How does an antibody grip a surface where greasy side chains lie among charged ones? This site on a bacterial cupin type-2 domain-containing protein mixes leucine, isoleucine, valine and proline with arginines and acids, across strands and loops. Covering the nonpolar groups is generally favorable, but any charge that loses its water needs a new partner.

Target sequence: MDVRSIQDKAPALEHEGTVAVWWLVEPREMKAVTEGGFLELVSEFEVQGGSAVNPHHHPTHEFYYVTSGRGIMVIEDEERLIVPGDLVHIPPNAVHSLKPISEHAGIHCFCFAVAVKGAGPVDYTSH

Starting antibody Fv: VH: QVQLVQSGAEVKKPGASVKVSCKAFGYVESILIIHWVRQAPGQGLEWVGWILRASGETNYAQKFQGRVTMTRDTSISTAYMELSRLRSDDTAVYYCAREDSSITGFDIWGQGTMVTVSS VL: DIQMTQSPSSVSASVGDRVTIACRASESIDGWLNWYQQRPGKAPQLLIYAADKLHSGVPSRFSGSGSGTDFTLTINSLQPEDFATYYCQQNFGRTATFGGGTKLEIK

Predicted complex (target, then binder):
């Protein structure tokens, strides 16, 4: 599981040391894995405490950026705690699920996905 | 009801290692995370790290990186903390504590294990 | 790392007094703050979780408040059994850090 956090890195100092930048996905980092891909979607989502996003998959590079709350992220057979500031990369067709760690507080994520060239339409109805 | 029972006191020389166990009893499925916290004599609480019960994922305080290893054996509901290259300032009571899904604080603590490092 | 600063480091008070203990985080932790009571020779005991939620069995004279960076534990009618050390602790991110503690002593 690829989990990236500003808590795990020092920022790059840009503009003569006046701007701190935390690169979670470096410029051109995704170039080698996208062959005619396009931005598939952008969303925010929240999973309420005591609920879950059930295991599912789709043929996109999907990213969850945690804005609030803590949760257990599962990708294939790997499980990780995810926390605010984390960026989770879900590879194409990887089975994944997410649930808040708390029964009383949810987890909220900003989400976007990049389509892979030659992949068919994305089916978001499997849960 | 969950109860955490820790291994007994240890006396070690500098440079040695110590492995403290924390066995859970009762409804152990409620344990999501086991934390380890230490307290030197007369001092405050210091977080050492955590382990996820289900996956075995760990995270350690930067101070302990490279010297601490946390493991668990789910078949006997036991978590372990091993601290290596001991020094005298590692003398402390070491606690395990749970974090569960209903309460986001550390609501159940072990009784503590005194580790003494002396020449 | 998120640093937790408690104040005061100690306080002397009488039975029946109202006591307030402050805890400040070096960055926002939303409401992910817990309070513990520790009596000499004993393991810590959870008092308050999620900034303001009273743990089961804790007397209602204890209350917590705050969000973001500034948090407060209040004891509204100090009892003899309340003389102990109090710790705040955050679990907002991937680490869990404790404040330095506040020793509450009887005057």
């Amino acid at each position: 599981m690829d989990v990236r956090s500003i808590q795990d890195k020092a920022p790059a100092l840009e503009h003569e040391g006046t701007v701190a930048v935390w690169w979670l996905v470096e410029p051109r980092e995704m170039k080698a894995v996208t062959e005619g891909g396009f931005l598939e979607l952008v969303s925010e989502f929240e999973v309420q405490g005591g609920s879950a996003v059930n295991p599912h998959h789709h043929p996109t590079h999907e990213f969850y950026y945690v804005t609030s709350g803590r949760g257990i992220m599962v990708i294939e057979d790997e499980e990780r705690l995810i926390v605010p500031g984390d960026l989770v990369h879900i590879p194409p067709n990887a089975v994944h699920s997410l649930k808040p760690i708390s029964e009383h507080a949810g987890i909220h994520c900003f989400c976007f996905a990049v389509a892979v060239k030659g992949a068919g339409p994305v089916d978001y109805t499997s849960h | 009801q969950v109860q955490l029972v820790q291994s007994g006191a240890e006396v070690k020389k500098p440079g040695a290692s110590v492995k403290v166990s924390c066995k859970a009893f009762g409804y152990v499925e409620s344990i999501l995370i086991i934390h380890w916290v230490r307290q030197a004599p007369g001092q405050g609480l210091e977080w050492v790290g955590w382990i996820l019960r289900a996956s075995g994922e760990t995270n350690y305080a930067q101070k302990f990186q490279g010297r601490v290893t946390m493991t668990r054996d789910t078949s006997i509901s036991t978590a372990y903390m091993e601290l290596s290259r001991l020094r005298s300032d590692d003398t402390a009571v070491y606690y395990c504590a749970r974090e569960d899904s209903s309460i986001t604080g550390f609501d159940i603590w072990g009784q503590g294990t005194m580790v003494t490092v002396s020449s | 790392d998120i640093q937790m600063t408690q104040s005061p480091s100690s306080v002397s008070a009488s039975v029946g007094d109202r006591v307030t203990i402050a805890c400040r985080a070096s960055e926002s932790i939303d409401g992910w703050l817990n309070w513990y009571q520790q009596r000499p020779g004993k393991a810590p005991q959870l008092l308050i979780y999620a900034a303001d939620k009273l743990h089961s069995g804790v007397p209602s004279r204890f209350s917590g408040s705050g969000s973001g960076t500034d948090f407060t534990l209040t004891i509204n009618s100090l009892q003899p059994e309340d003389f102990a050390t109090y710790y705040c602790q955050q679990n907002f991110g991937r680490t869990a850090t404790f404040g330095g503690g506040t020793k509450l002593e009887i005057k």

All structures and changes in binding described here come from computation, not measurement. Binder residues carry H: for the heavy chain or L: for the light, and target residues have no prefix. Numbering is sequential along each chain.

In CDR-L3, L:F92 rests against P84, while L:G93 only grazes Q7, R70 and V83. Is L:F92Y with L:G93N affinity-enhancing, affinity-reducing or neutral?

It is predicted to enhance affinity, and this mutant becomes the running best. The tyrosine still lies against P84, and the asparagine brushes R70 and V83. Contacts this similar do not explain the gain, and neither substitution can take sole credit.

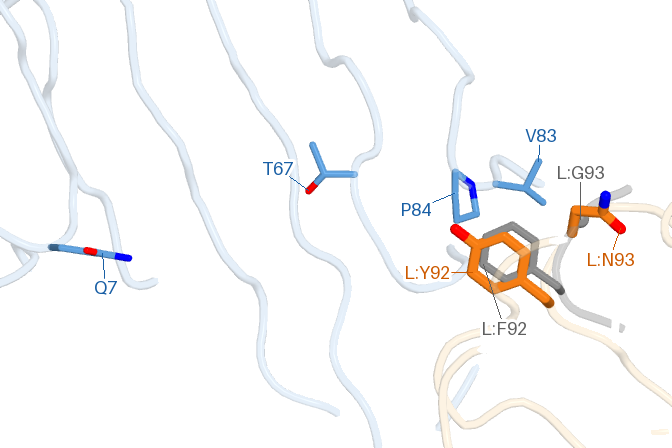
L:F92Y and L:G93N near Q7, V83 and P84, with old side chains gray, new ones orange and target residues blue. In every panel, a dashed line is a polar contact in that particular model; some don't hold up in repeat predictions, and the text doesn't count them.

H:S102 makes a backbone hydrogen bond to the target's H104, and L:N93 lightly touches R70 and V83. Do H:S102N and L:N93L make the association less stable?

Yes, the modelled association is far less stable, and both are dropped. No reliable pose emerges, so there are no new contacts to read. Either a longer side chain in CDR-H3 or the lost amide in CDR-L3 could be responsible.

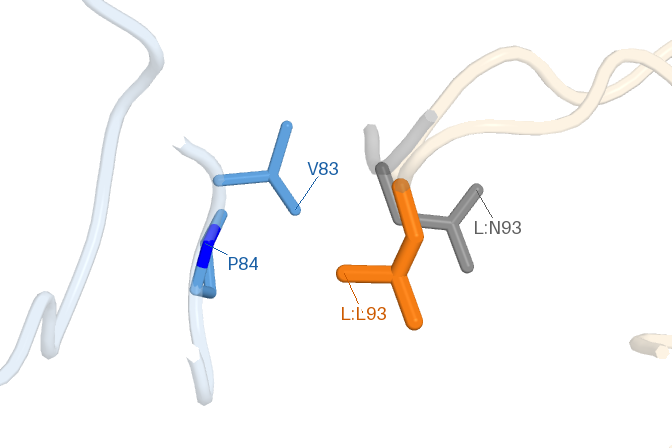
L:N93L beside V83 and P84.

H:S101 is hydrogen-bonded to E103, backbone to backbone. Is H:S101L, with L:N93D at the fringe of R70 and V83, better, worse or a tie?

Predicted binding is far worse, and the binder cannot be placed with confidence. Leucine may crowd the close approach of the backbones, though the aspartate's added charge could also be costly.

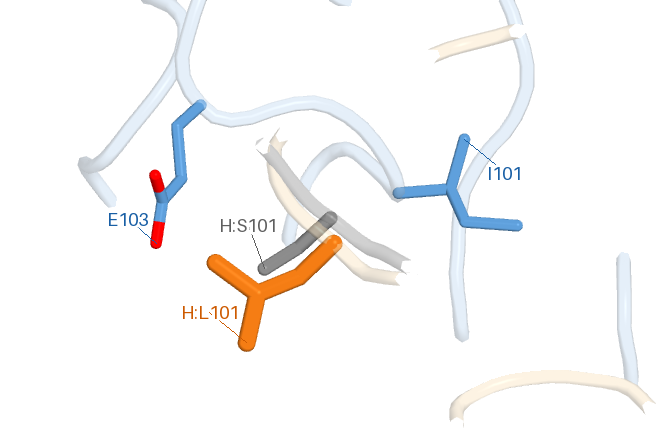
An overlay of H:S101L with I101 and E103.

H:L32, in CDR-H1, leans on I101. Does H:L32V help or hurt when combined with H:S101R at the backbone link to E103?

The pair hurts computed binding badly and leaves the pose uncertain. The shorter valine may fall short of I101. Arginine might seem a natural partner for E103, but an opposite charge is useful only if the side chain fits.

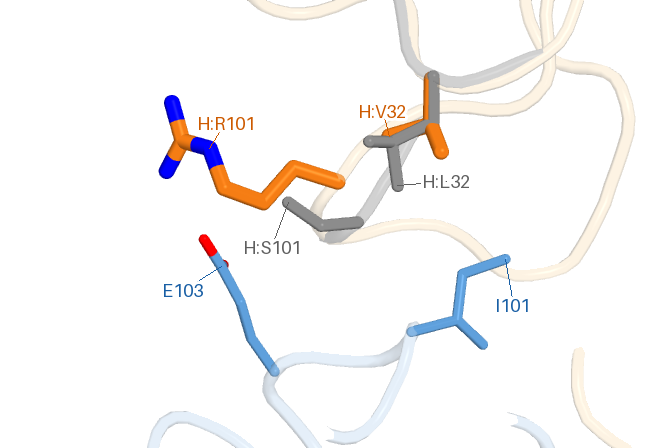
An overlay of H:S101R and H:L32V with I101 and E103.

The ring of L:Y92 lies against P84. Does L:Y92K raise affinity, lower it or leave it alone?

It lowers predicted affinity sharply, with no dependable structure to inspect. Aromatic rings stack well on proline, and a flexible, charged lysine probably cannot replace that flat face.

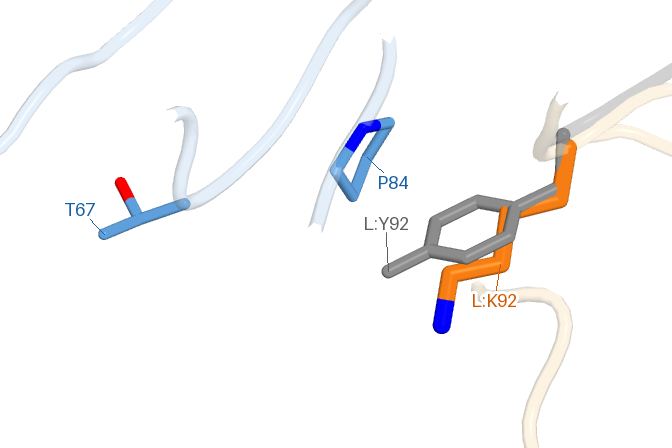
L:Y92K beside T67 and P84.

H:I33, in CDR-H1, scarcely reaches I101. Does H:I33F destabilize the complex?

No, the complex is predicted to be more stable, and H:I33F joins the running best. Phenylalanine packs against both I101, in a target loop, and L81, on a strand. The larger side chain probably fills nonpolar space between them that isoleucine leaves open.

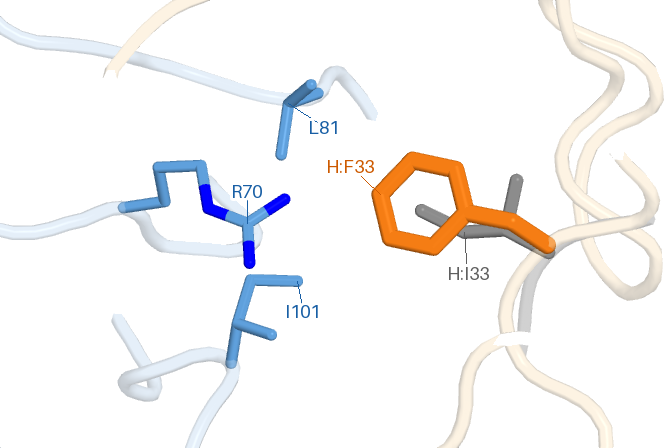
H:I33F with R70, L81 and I101.

H:D100 has no lasting contact with the target, and L:N93 only skims R70 and V83. Does the mutant with H:D100S and L:N93G come out better, worse or level?

It comes out far worse in the prediction, without a trustworthy pose. Such sparse contacts do not explain the loss. Glycine may loosen CDR-L3, or the aspartate may help shape CDR-H3.

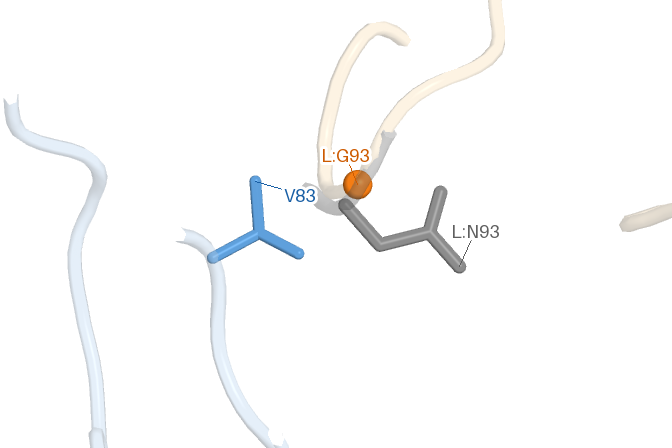
L:N93G beside V83.

L:Y92 sits on P84, and L:Y92F removes only its hydroxyl. Does that help or hurt?

It hurts predicted binding greatly, and no convincing pose remains. This isolates a preference for tyrosine in the running best, even though phenylalanine touches P84 in the starting design. The hydroxyl may suit a partly wet edge, but no hydrogen bond to the target accounts for the difference.

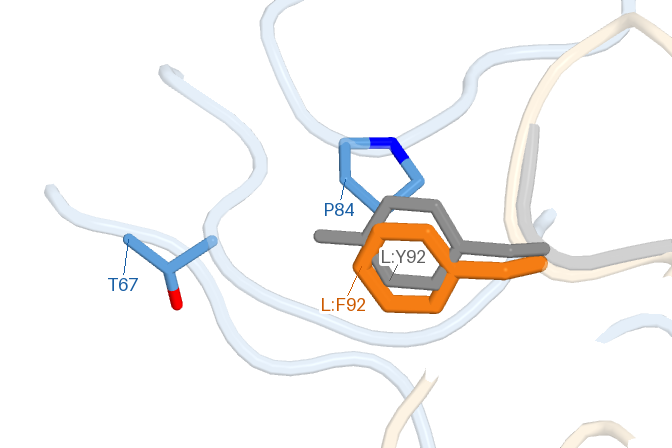
L:Y92F beside T67 and P84.

H:L32 contacts I101, and H:S55, in CDR-H2, lies against E79. Are H:L32V and H:S55T together affinity-enhancing, affinity-reducing or neutral?

They are strongly affinity-reducing in the model, and the binder's placement is unclear. Both introduce branching next to the backbone, which may strain the loops. Both mutants containing H:L32V fare poorly, but neither tests it alone.

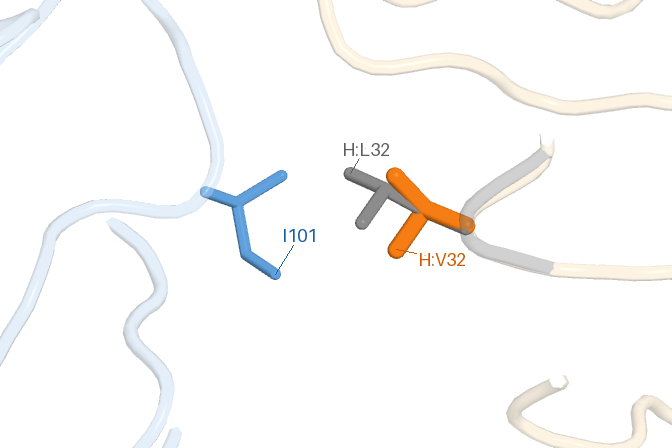
An overlay of H:L32V with I101.

L:N93 makes only glancing contact with R70 and V83. Does L:N93W weaken the association?

Yes, the association is expected to be much weaker, and its geometry is unresolved. A light contact need not mean spare room: the indole may be too large, or the loop may rely on asparagine for its shape.

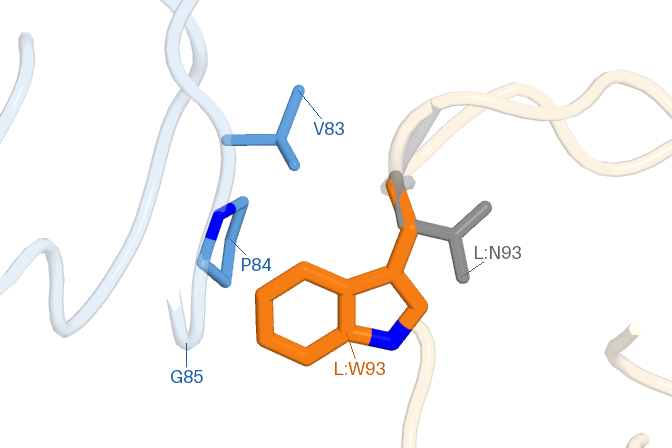
An overlay of L:N93W with V83, P84 and G85.

In the running best, H:S101 nestles against E103, with further hydrogen bonding besides the backbone link. Is H:S101I better, worse or a tie?

It is computed to be far worse, with no credible pose. Here the serine is replaced on its own, so the loss belongs to this position. Isoleucine removes the hydroxyl and adds branched bulk that probably holds the backbones apart.

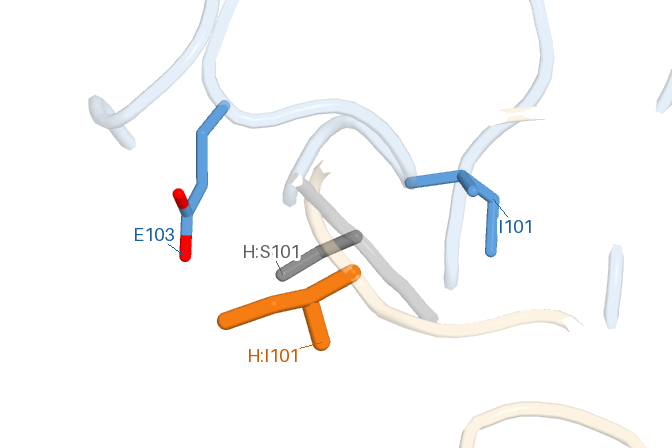
An overlay of H:S101I with I101 and E103.

H:E57, in CDR-H2, lies against R80, forms a salt bridge with it and hydrogen-bonds to the backbone of L81. Does H:E57V, together with H:S101Y at the E103 contact, help or hurt?

It hurts modelled binding severely, and the new contacts cannot be established. Valine cannot reproduce the glutamate's polar interactions, and tyrosine may crowd E103. Either could be enough.

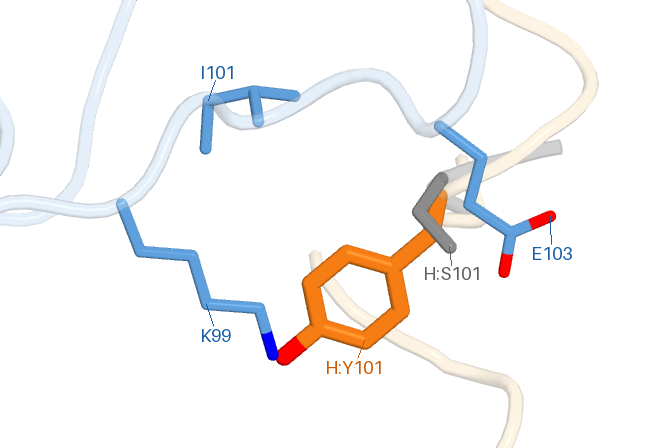
An overlay of H:S101Y with K99, I101 and E103.

H:A54, in CDR-H2, just brushes E79, while H:I103, in CDR-H3, has no consistent target contact. Do H:A54S and H:I103T enhance affinity, reduce it or leave it unchanged?

They enhance predicted affinity, and both enter the running best. The serine hydrogen-bonds to E79, while the threonine still finds no steady partner on the target. A small donor beside a carboxylate is a plausible reason for the gain, though an indirect effect of the threonine cannot be excluded.

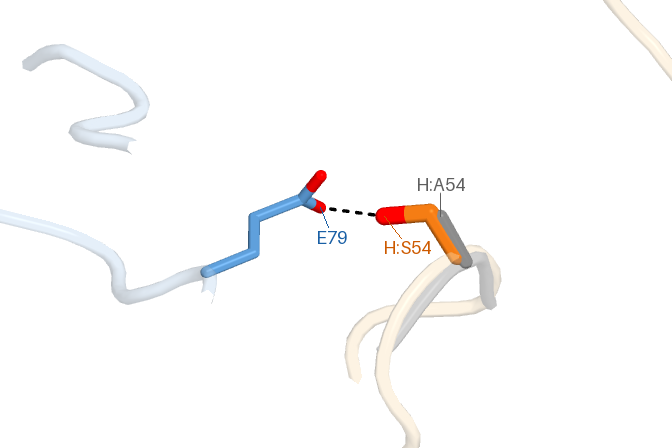
An overlay of H:A54S with E79.

L:R94 forms a salt bridge with D86, hydrogen-bonds to the L81 backbone and rests on V83, although it lies near the like charge of R80. Does L:R94F, with H:S101N at the E103 contact, make the association less stable?

Yes, predicted stability falls steeply, and no pose can be trusted. Losing the arginine's polar bonds probably outweighs any relief from repulsion, and asparagine may separately disturb the fit against E103.

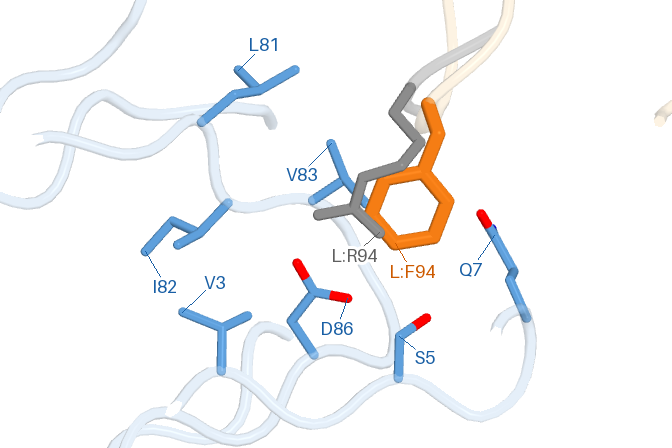
An overlay of L:R94F with Q7, L81, V83 and D86.

The best design overall carries H:I33F, H:A54S, H:I103T, L:F92Y and L:G93N. It is predicted to bind far better than the start, with moderate confidence in the modelled interface.

Its sequence: VH: QVQLVQSGAEVKKPGASVKVSCKAFGYVESILFIHWVRQAPGQGLEWVGWILRSSGETNYAQKFQGRVTMTRDTSISTAYMELSRLRSDDTAVYYCAREDSSTTGFDIWGQGTMVTVSS VL: DIQMTQSPSSVSASVGDRVTIACRASESIDGWLNWYQQRPGKAPQLLIYAADKLHSGVPSRFSGSGSGTDFTLTINSLQPEDFATYYCQQNYNRTATFGGGTKLEIK

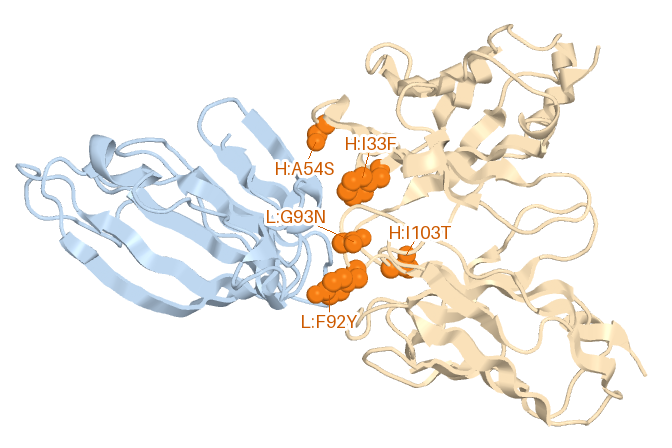
The whole final complex, with the target pale blue, the binder pale orange and side chains that differ from the start as orange spheres.

What does this target want from a binder?

The predictions favor nonpolar cover for I72, L81 and I101, supplied by H:L32, H:W50, H:L52 and the aromatic H:F33. Around that patch they favor matched polar partners: H:E57 for R80, H:E99 for R70, L:R94 for D86 and probably the small hydroxyl of H:S54 for E79. Against the target's loops they favor tyrosine at L:92 on P84, asparagine at L:93 beside V83, and serine at H:101, where the backbone pairs with E103.

They disfavor lysine or even phenylalanine at L:92, tryptophan at L:93 and bulk at H:101. Shortening H:L32 or removing the charge of H:E57 or L:R94 also looks risky, though that evidence comes only from paired substitutions.